Student: How does a nanobody grip a site made largely of oily side chains and exposed backbone? My target is a cystatin-B-like protein from Clarias.

Target: MASTTVIMFPGMLSSQKDANAAAQQICDKLKFQAEQQAGRKFGIFTAKFYKTHTMGIGIVFIKVHVGGGQYAHLRIYQKQPGDPNPELKGIQYPKTLDDHIVIF

Starting nanobody: QVQLQESGGGLVQAGESLRLSCAASGGTISTYYMGWFRQAPGKEREFVASINWDGSYTYAMDFVKGRFTISRDNSKNTLYLQMNSLKPEDTAVYYCAALDVRSLFSTGPLEFYWGQGTQVTVSS

Tutor: Oily groups need burying, and any backbone shielded from water needs hydrogen-bond partners. Every structure and outcome here is computed, not measured. Numbering runs sequentially along each chain, and replacements always refer to the binder.

Student: In CDR3, F105 rests against target I57, I59 and Y77, and T107 grazes target L88 and K89. What is the expected effect of F105A+T107S?

Tutor: It is expected to diminish binding. No reliable pose emerges. Losing the ring probably matters, though the replacements are not separated.

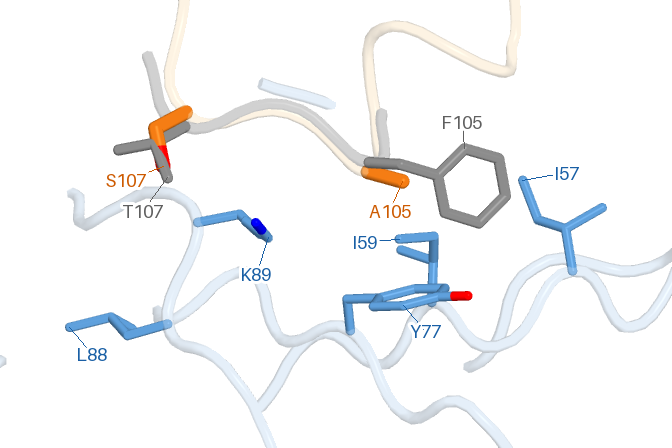
F105A+T107S near target I57, I59, Y77 and K89, with old side chains gray, new ones orange and target residues blue. Dashes in these pictures mark polar contacts in a single prediction; the text goes by what most predictions agree on, which may be fewer bonds.

Student: W53, in CDR2, lies against target M55. Does W53M make the binder less effective?

Tutor: No, about equally effective in the prediction. Methionine makes no lasting contact, suggesting this one contributes little here.

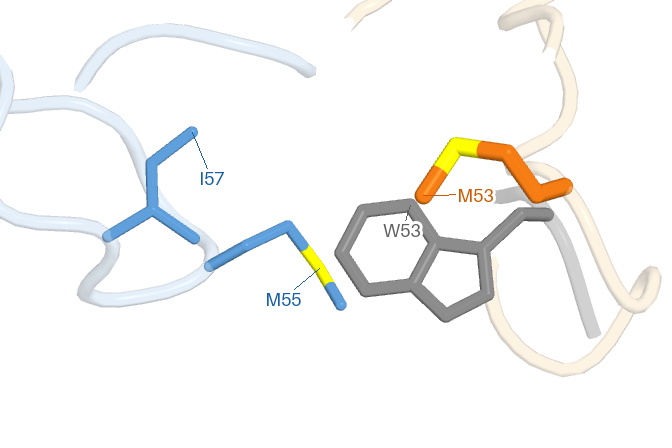
W53M beside target M55 and I57.

Student: CDR1's Y33 touches target F9 and M12, while CDR3's Y113 has no regular partner. Would Y33N+Y113E hold more firmly?

Tutor: No, less firmly, the model predicts. The pose becomes uncertain. Polar asparagine may suit those oily neighbors poorly, but the glutamate could also contribute.

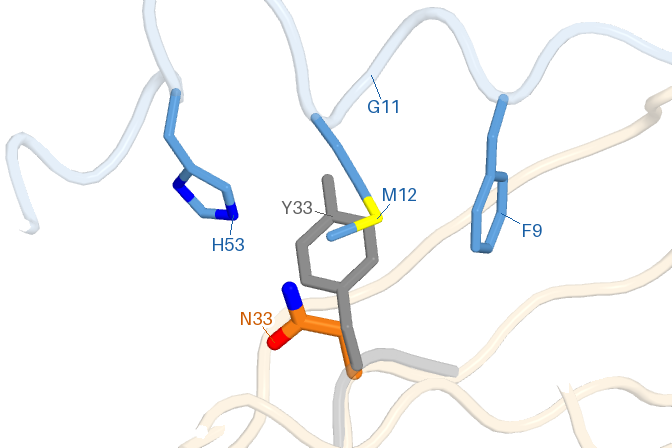
Y33N laid onto the earlier pose, near target F9, M12 and H53.

Student: CDR3's L104 contacts target I59, and its backbone bonds to target R75. Should I prioritize L104K+T107V?

Tutor: No, predicted binding falls sharply. There is no dependable pose. Lysine would bring positive charge near an oily patch and an arginine, a plausible but unisolated cause.

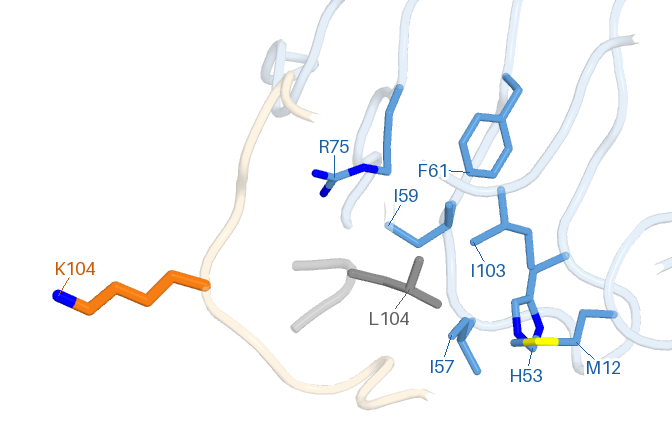
L104K laid onto the earlier pose, near target I59, F61 and R75.

Student: CDR2's Y57 brushes target G11, T54 and M55, and CDR3's S106 bonds through its backbone to target R75. What would you anticipate from Y57F+S106A?

Tutor: Essentially no predicted change. F57 settles against target G11 and A106 keeps the backbone bond, so both hydroxyls seem dispensable.

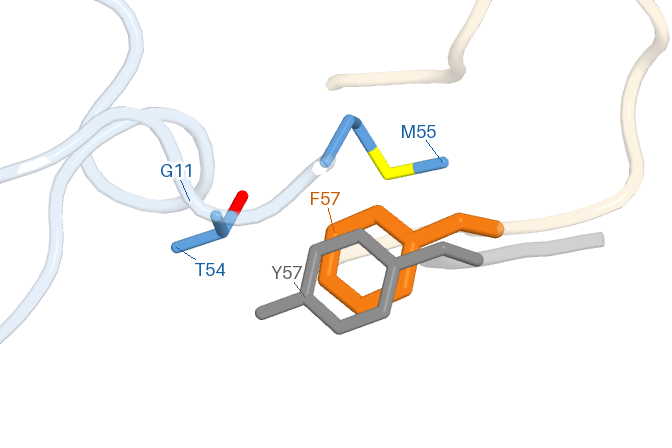
Y57F near target G11, T54 and M55.

Student: CDR2's S50 only skims target F9, and F105 still covers target I57, I59 and Y77. Does S50V+F105Y make the binder stickier?

Tutor: Yes, it is predicted to be stickier, and becomes the best design so far. V50 meets target F9 and M12. Y105 retains the ring's contacts and adds a hydrogen bond to target I57's backbone. Either could outweigh the contacts lost at binder W53 and L99.

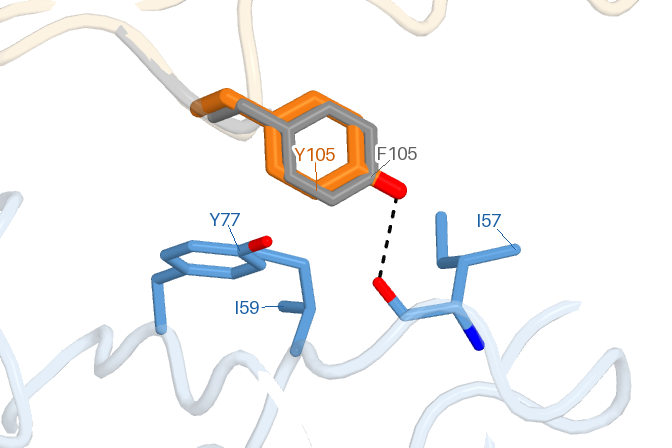
F105Y beside target I57, I59 and Y77.

Student: CDR3's G108 makes backbone hydrogen bonds with target R75 and K89. What is G108L expected to do?

Tutor: Diminish binding, by the prediction. Both bonds disappear, although binder W53 and T107 gain contacts. Glycine probably lets the loop lie close against this target strand.

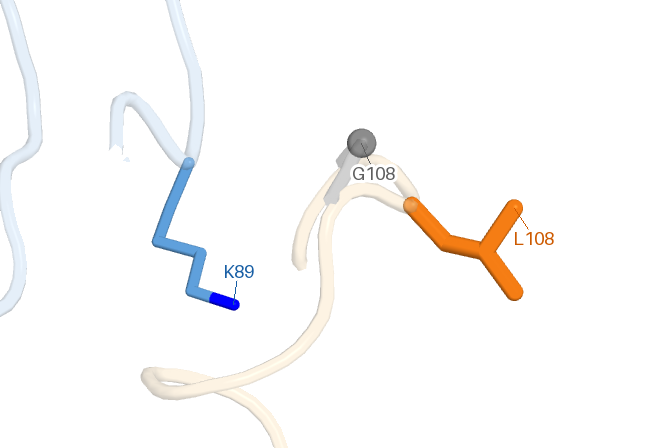
G108L beside target K89.

Student: Y105 has its ring contacts and bond to target I57, and S106 its bond to target R75. Is Y105I+S106H less effective?

Tutor: Yes, it is modelled as less effective. H106 keeps its backbone bond, and I105 still touches target I59 and Y77 but loses I57 entirely. That loss is the likelier cause.

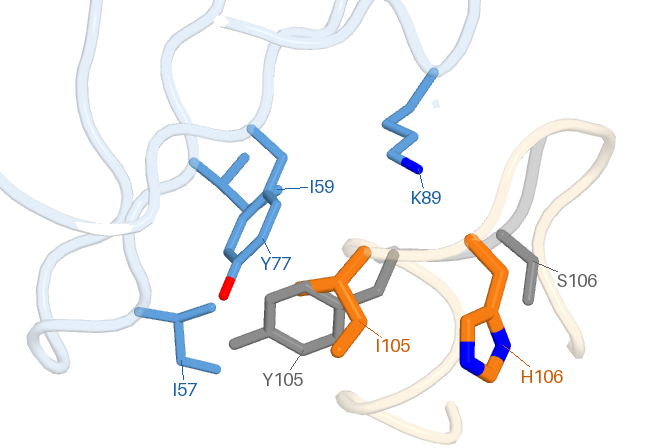
Y105I+S106H near target I57, I59, Y77 and K89.

Student: V50 sits against target F9 and M12. Would V50D hold more firmly?

Tutor: Yes, more firmly in the prediction, making it the best design so far. D50 still touches target F9 and hydrogen-bonds to target G11's backbone, which binder Y57 stops doing. Aspartate plausibly satisfies an exposed amide among oily side chains, though several neighboring contacts also rearrange.

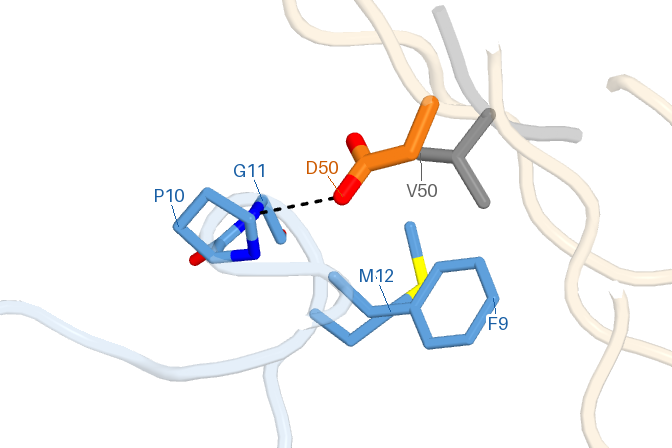
V50D beside target F9, P10, G11 and M12.

Student: Besides its side-chain contacts, Y105 bonds through its backbone to target K89. Should I prioritize Y105P?

Tutor: No, computed binding drops steeply. No convincing pose remains. Proline lacks both the aromatic ring and a backbone NH, and may distort the loop.

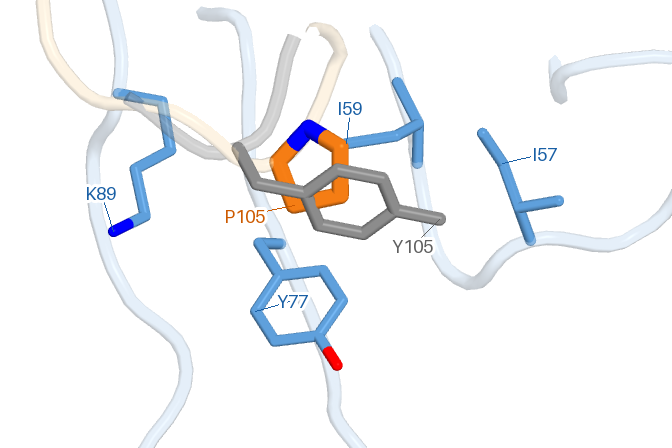
Y105P near target I57, I59, Y77 and K89.

Student: Y33 now contacts target F9, M12 and H53, hydrogen-bonding to the histidine, while CDR3's S103 grazes target R75. What would you anticipate from Y33L+S103E?

Tutor: A predicted improvement, so this becomes the best design so far. L33 keeps target F9 and M12, and binder N52 and W53 gain contacts with target M55 and I57, respectively. The smaller leucine may let them settle closer. E103 could attract target R75 but hardly touches it, so the credit stays unassigned.

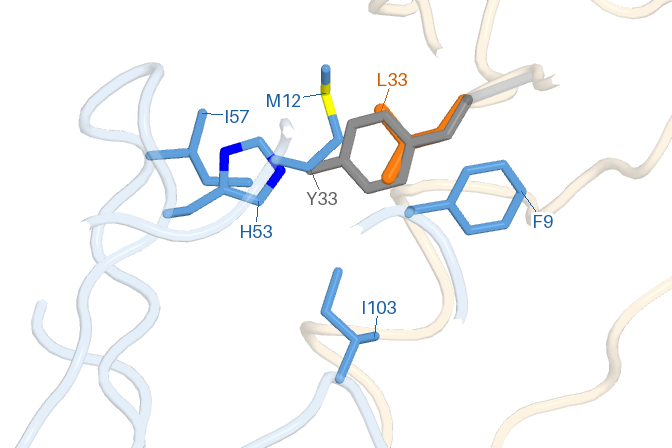
Y33L near target F9, M12 and H53.

Student: Y57 now leans on target M12 and M55, and G108 retains its backbone bonds. Is Y57N+G108L stickier?

Tutor: No, about equally sticky in the model. N57 hydrogen-bonds to target T54, while L108 again loses its bonds. Since G108L alone ranks worse in an earlier design, the new bond or the intervening replacements may compensate.

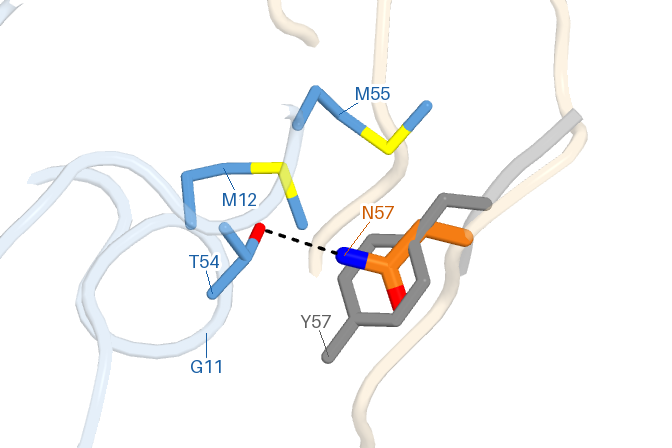
Y57N near target M12, T54 and M55.

Student: L104 still touches target I59 and bonds to target R75. What effect is expected from L104T?

Tutor: Greatly diminished binding is expected. Threonine keeps both contacts, so they do not explain the drop. Perhaps its shorter, more polar side chain fills the space poorly.

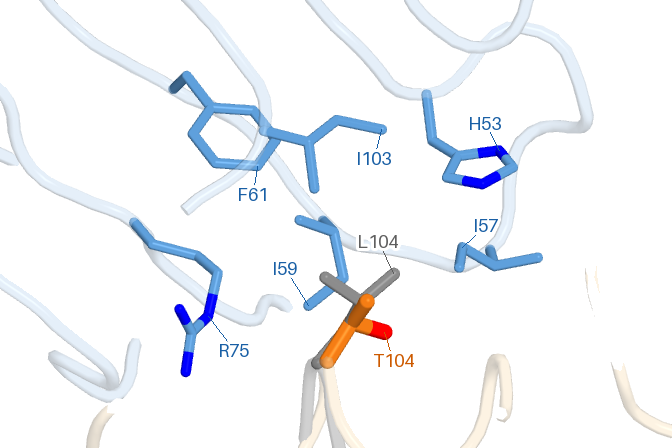
L104T near target I59, F61 and R75.

Student: At that same spot against target I59, is L104G less effective?

Tutor: Yes, far less effective by prediction. The model finds no trustworthy pose. Together with lysine and threonine, this suggests the position needs hydrophobic bulk.

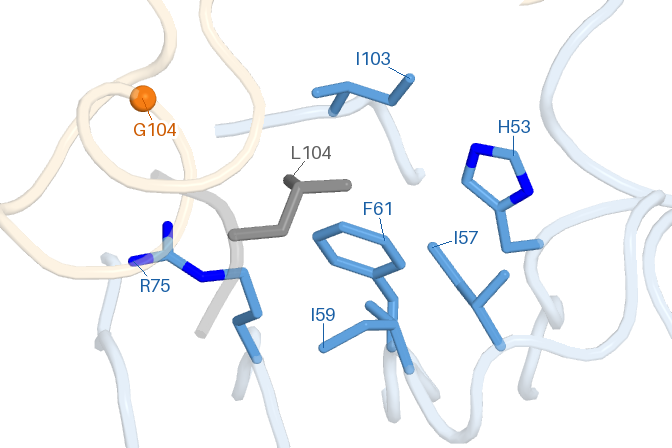
L104G laid onto the earlier pose, near target I59, F61 and R75.

Student: CDR1's G35 just brushes target F9. Would G35I hold more firmly?

Tutor: No, it is predicted to hold much less firmly. The pose shifts, isoleucine finds no stable target contact, and binder F37 and D50 lose contacts along the target's N-terminal stretch. There is probably no room for it.

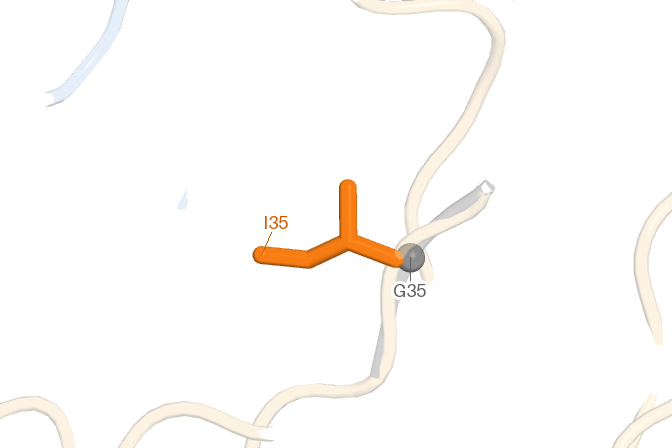
G35I, with the old binder laid onto the new pose and no target residue close enough to draw.

Student: S106 reaches target R75 through its backbone. Should I prioritize S106Q?

Tutor: No particular reason, as predicted binding is about unchanged. The bond persists, as with alanine and histidine, presumably because it needs no particular side chain.

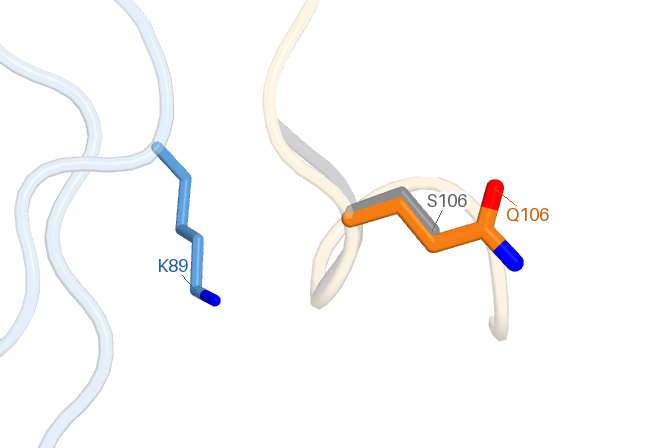
S106Q beside target K89.

Student: D50 touches target F9, G11 and M12 and bonds to G11's backbone, while S106 still bonds to target R75. What would you anticipate from D50S+S106G?

Tutor: A large predicted decline. G106 keeps its bond, but S50 retains only target F9. Losing the bond to target G11 is the likely cost, although glycine might also loosen CDR3.

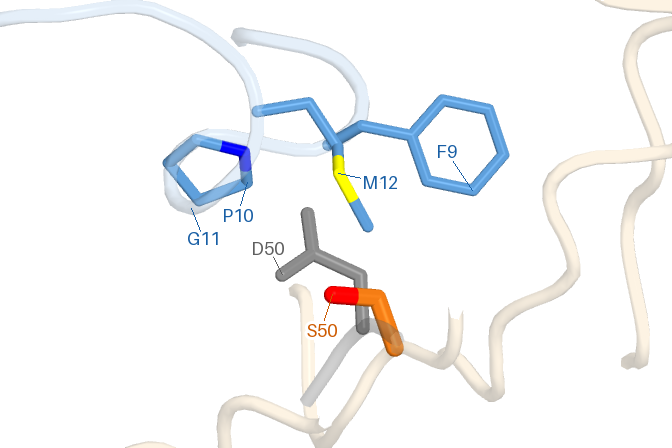
D50S beside target F9, P10, G11 and M12.

Student: Which design is best overall?

Tutor: The one carrying Y33L+S50D+S103E+F105Y. It is predicted to bind far better than the start, with a confidently modelled interface.

Final nanobody: QVQLQESGGGLVQAGESLRLSCAASGGTISTYLMGWFRQAPGKEREFVADINWDGSYTYAMDFVKGRFTISRDNSKNTLYLQMNSLKPEDTAVYYCAALDVRELYSTGPLEFYWGQGTQVTVSS

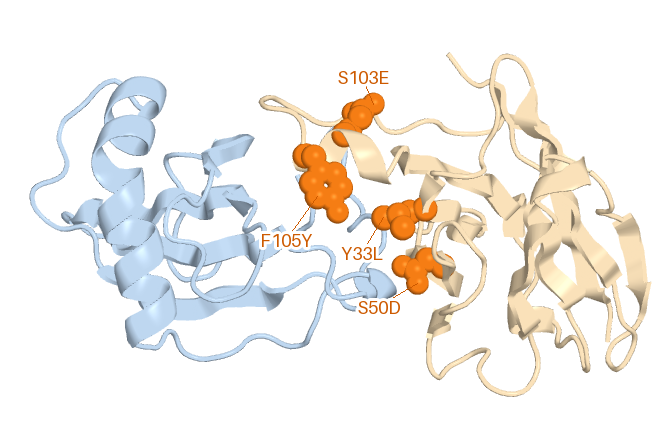
The final complex, with the target pale blue, the binder pale orange and side chains that differ from the start as orange spheres.

Student: So what does this target want from a binder?

Tutor: The predictions favor a CDR3 with leucine at 104 against target I59, and tyrosine at 105 covering target I57, I59 and Y77 while bonding to I57's backbone. The loop's own backbone bonds to target R75 and K89, with glycine the safer choice at 108.

Around target F9 to M12, they favor aspartate at binder 50 for G11's backbone, glycine at 35 to leave room, and leucine at 33, supported only together with E103. Binder framework residues F37 and W114 cover target V6 and M8, though neither is varied.

Binder positions 53, 57 and 106 appear more tolerant. The predictions argue against small or polar residues at 104, losing the aromatic ring at 105 and adding bulk at 35.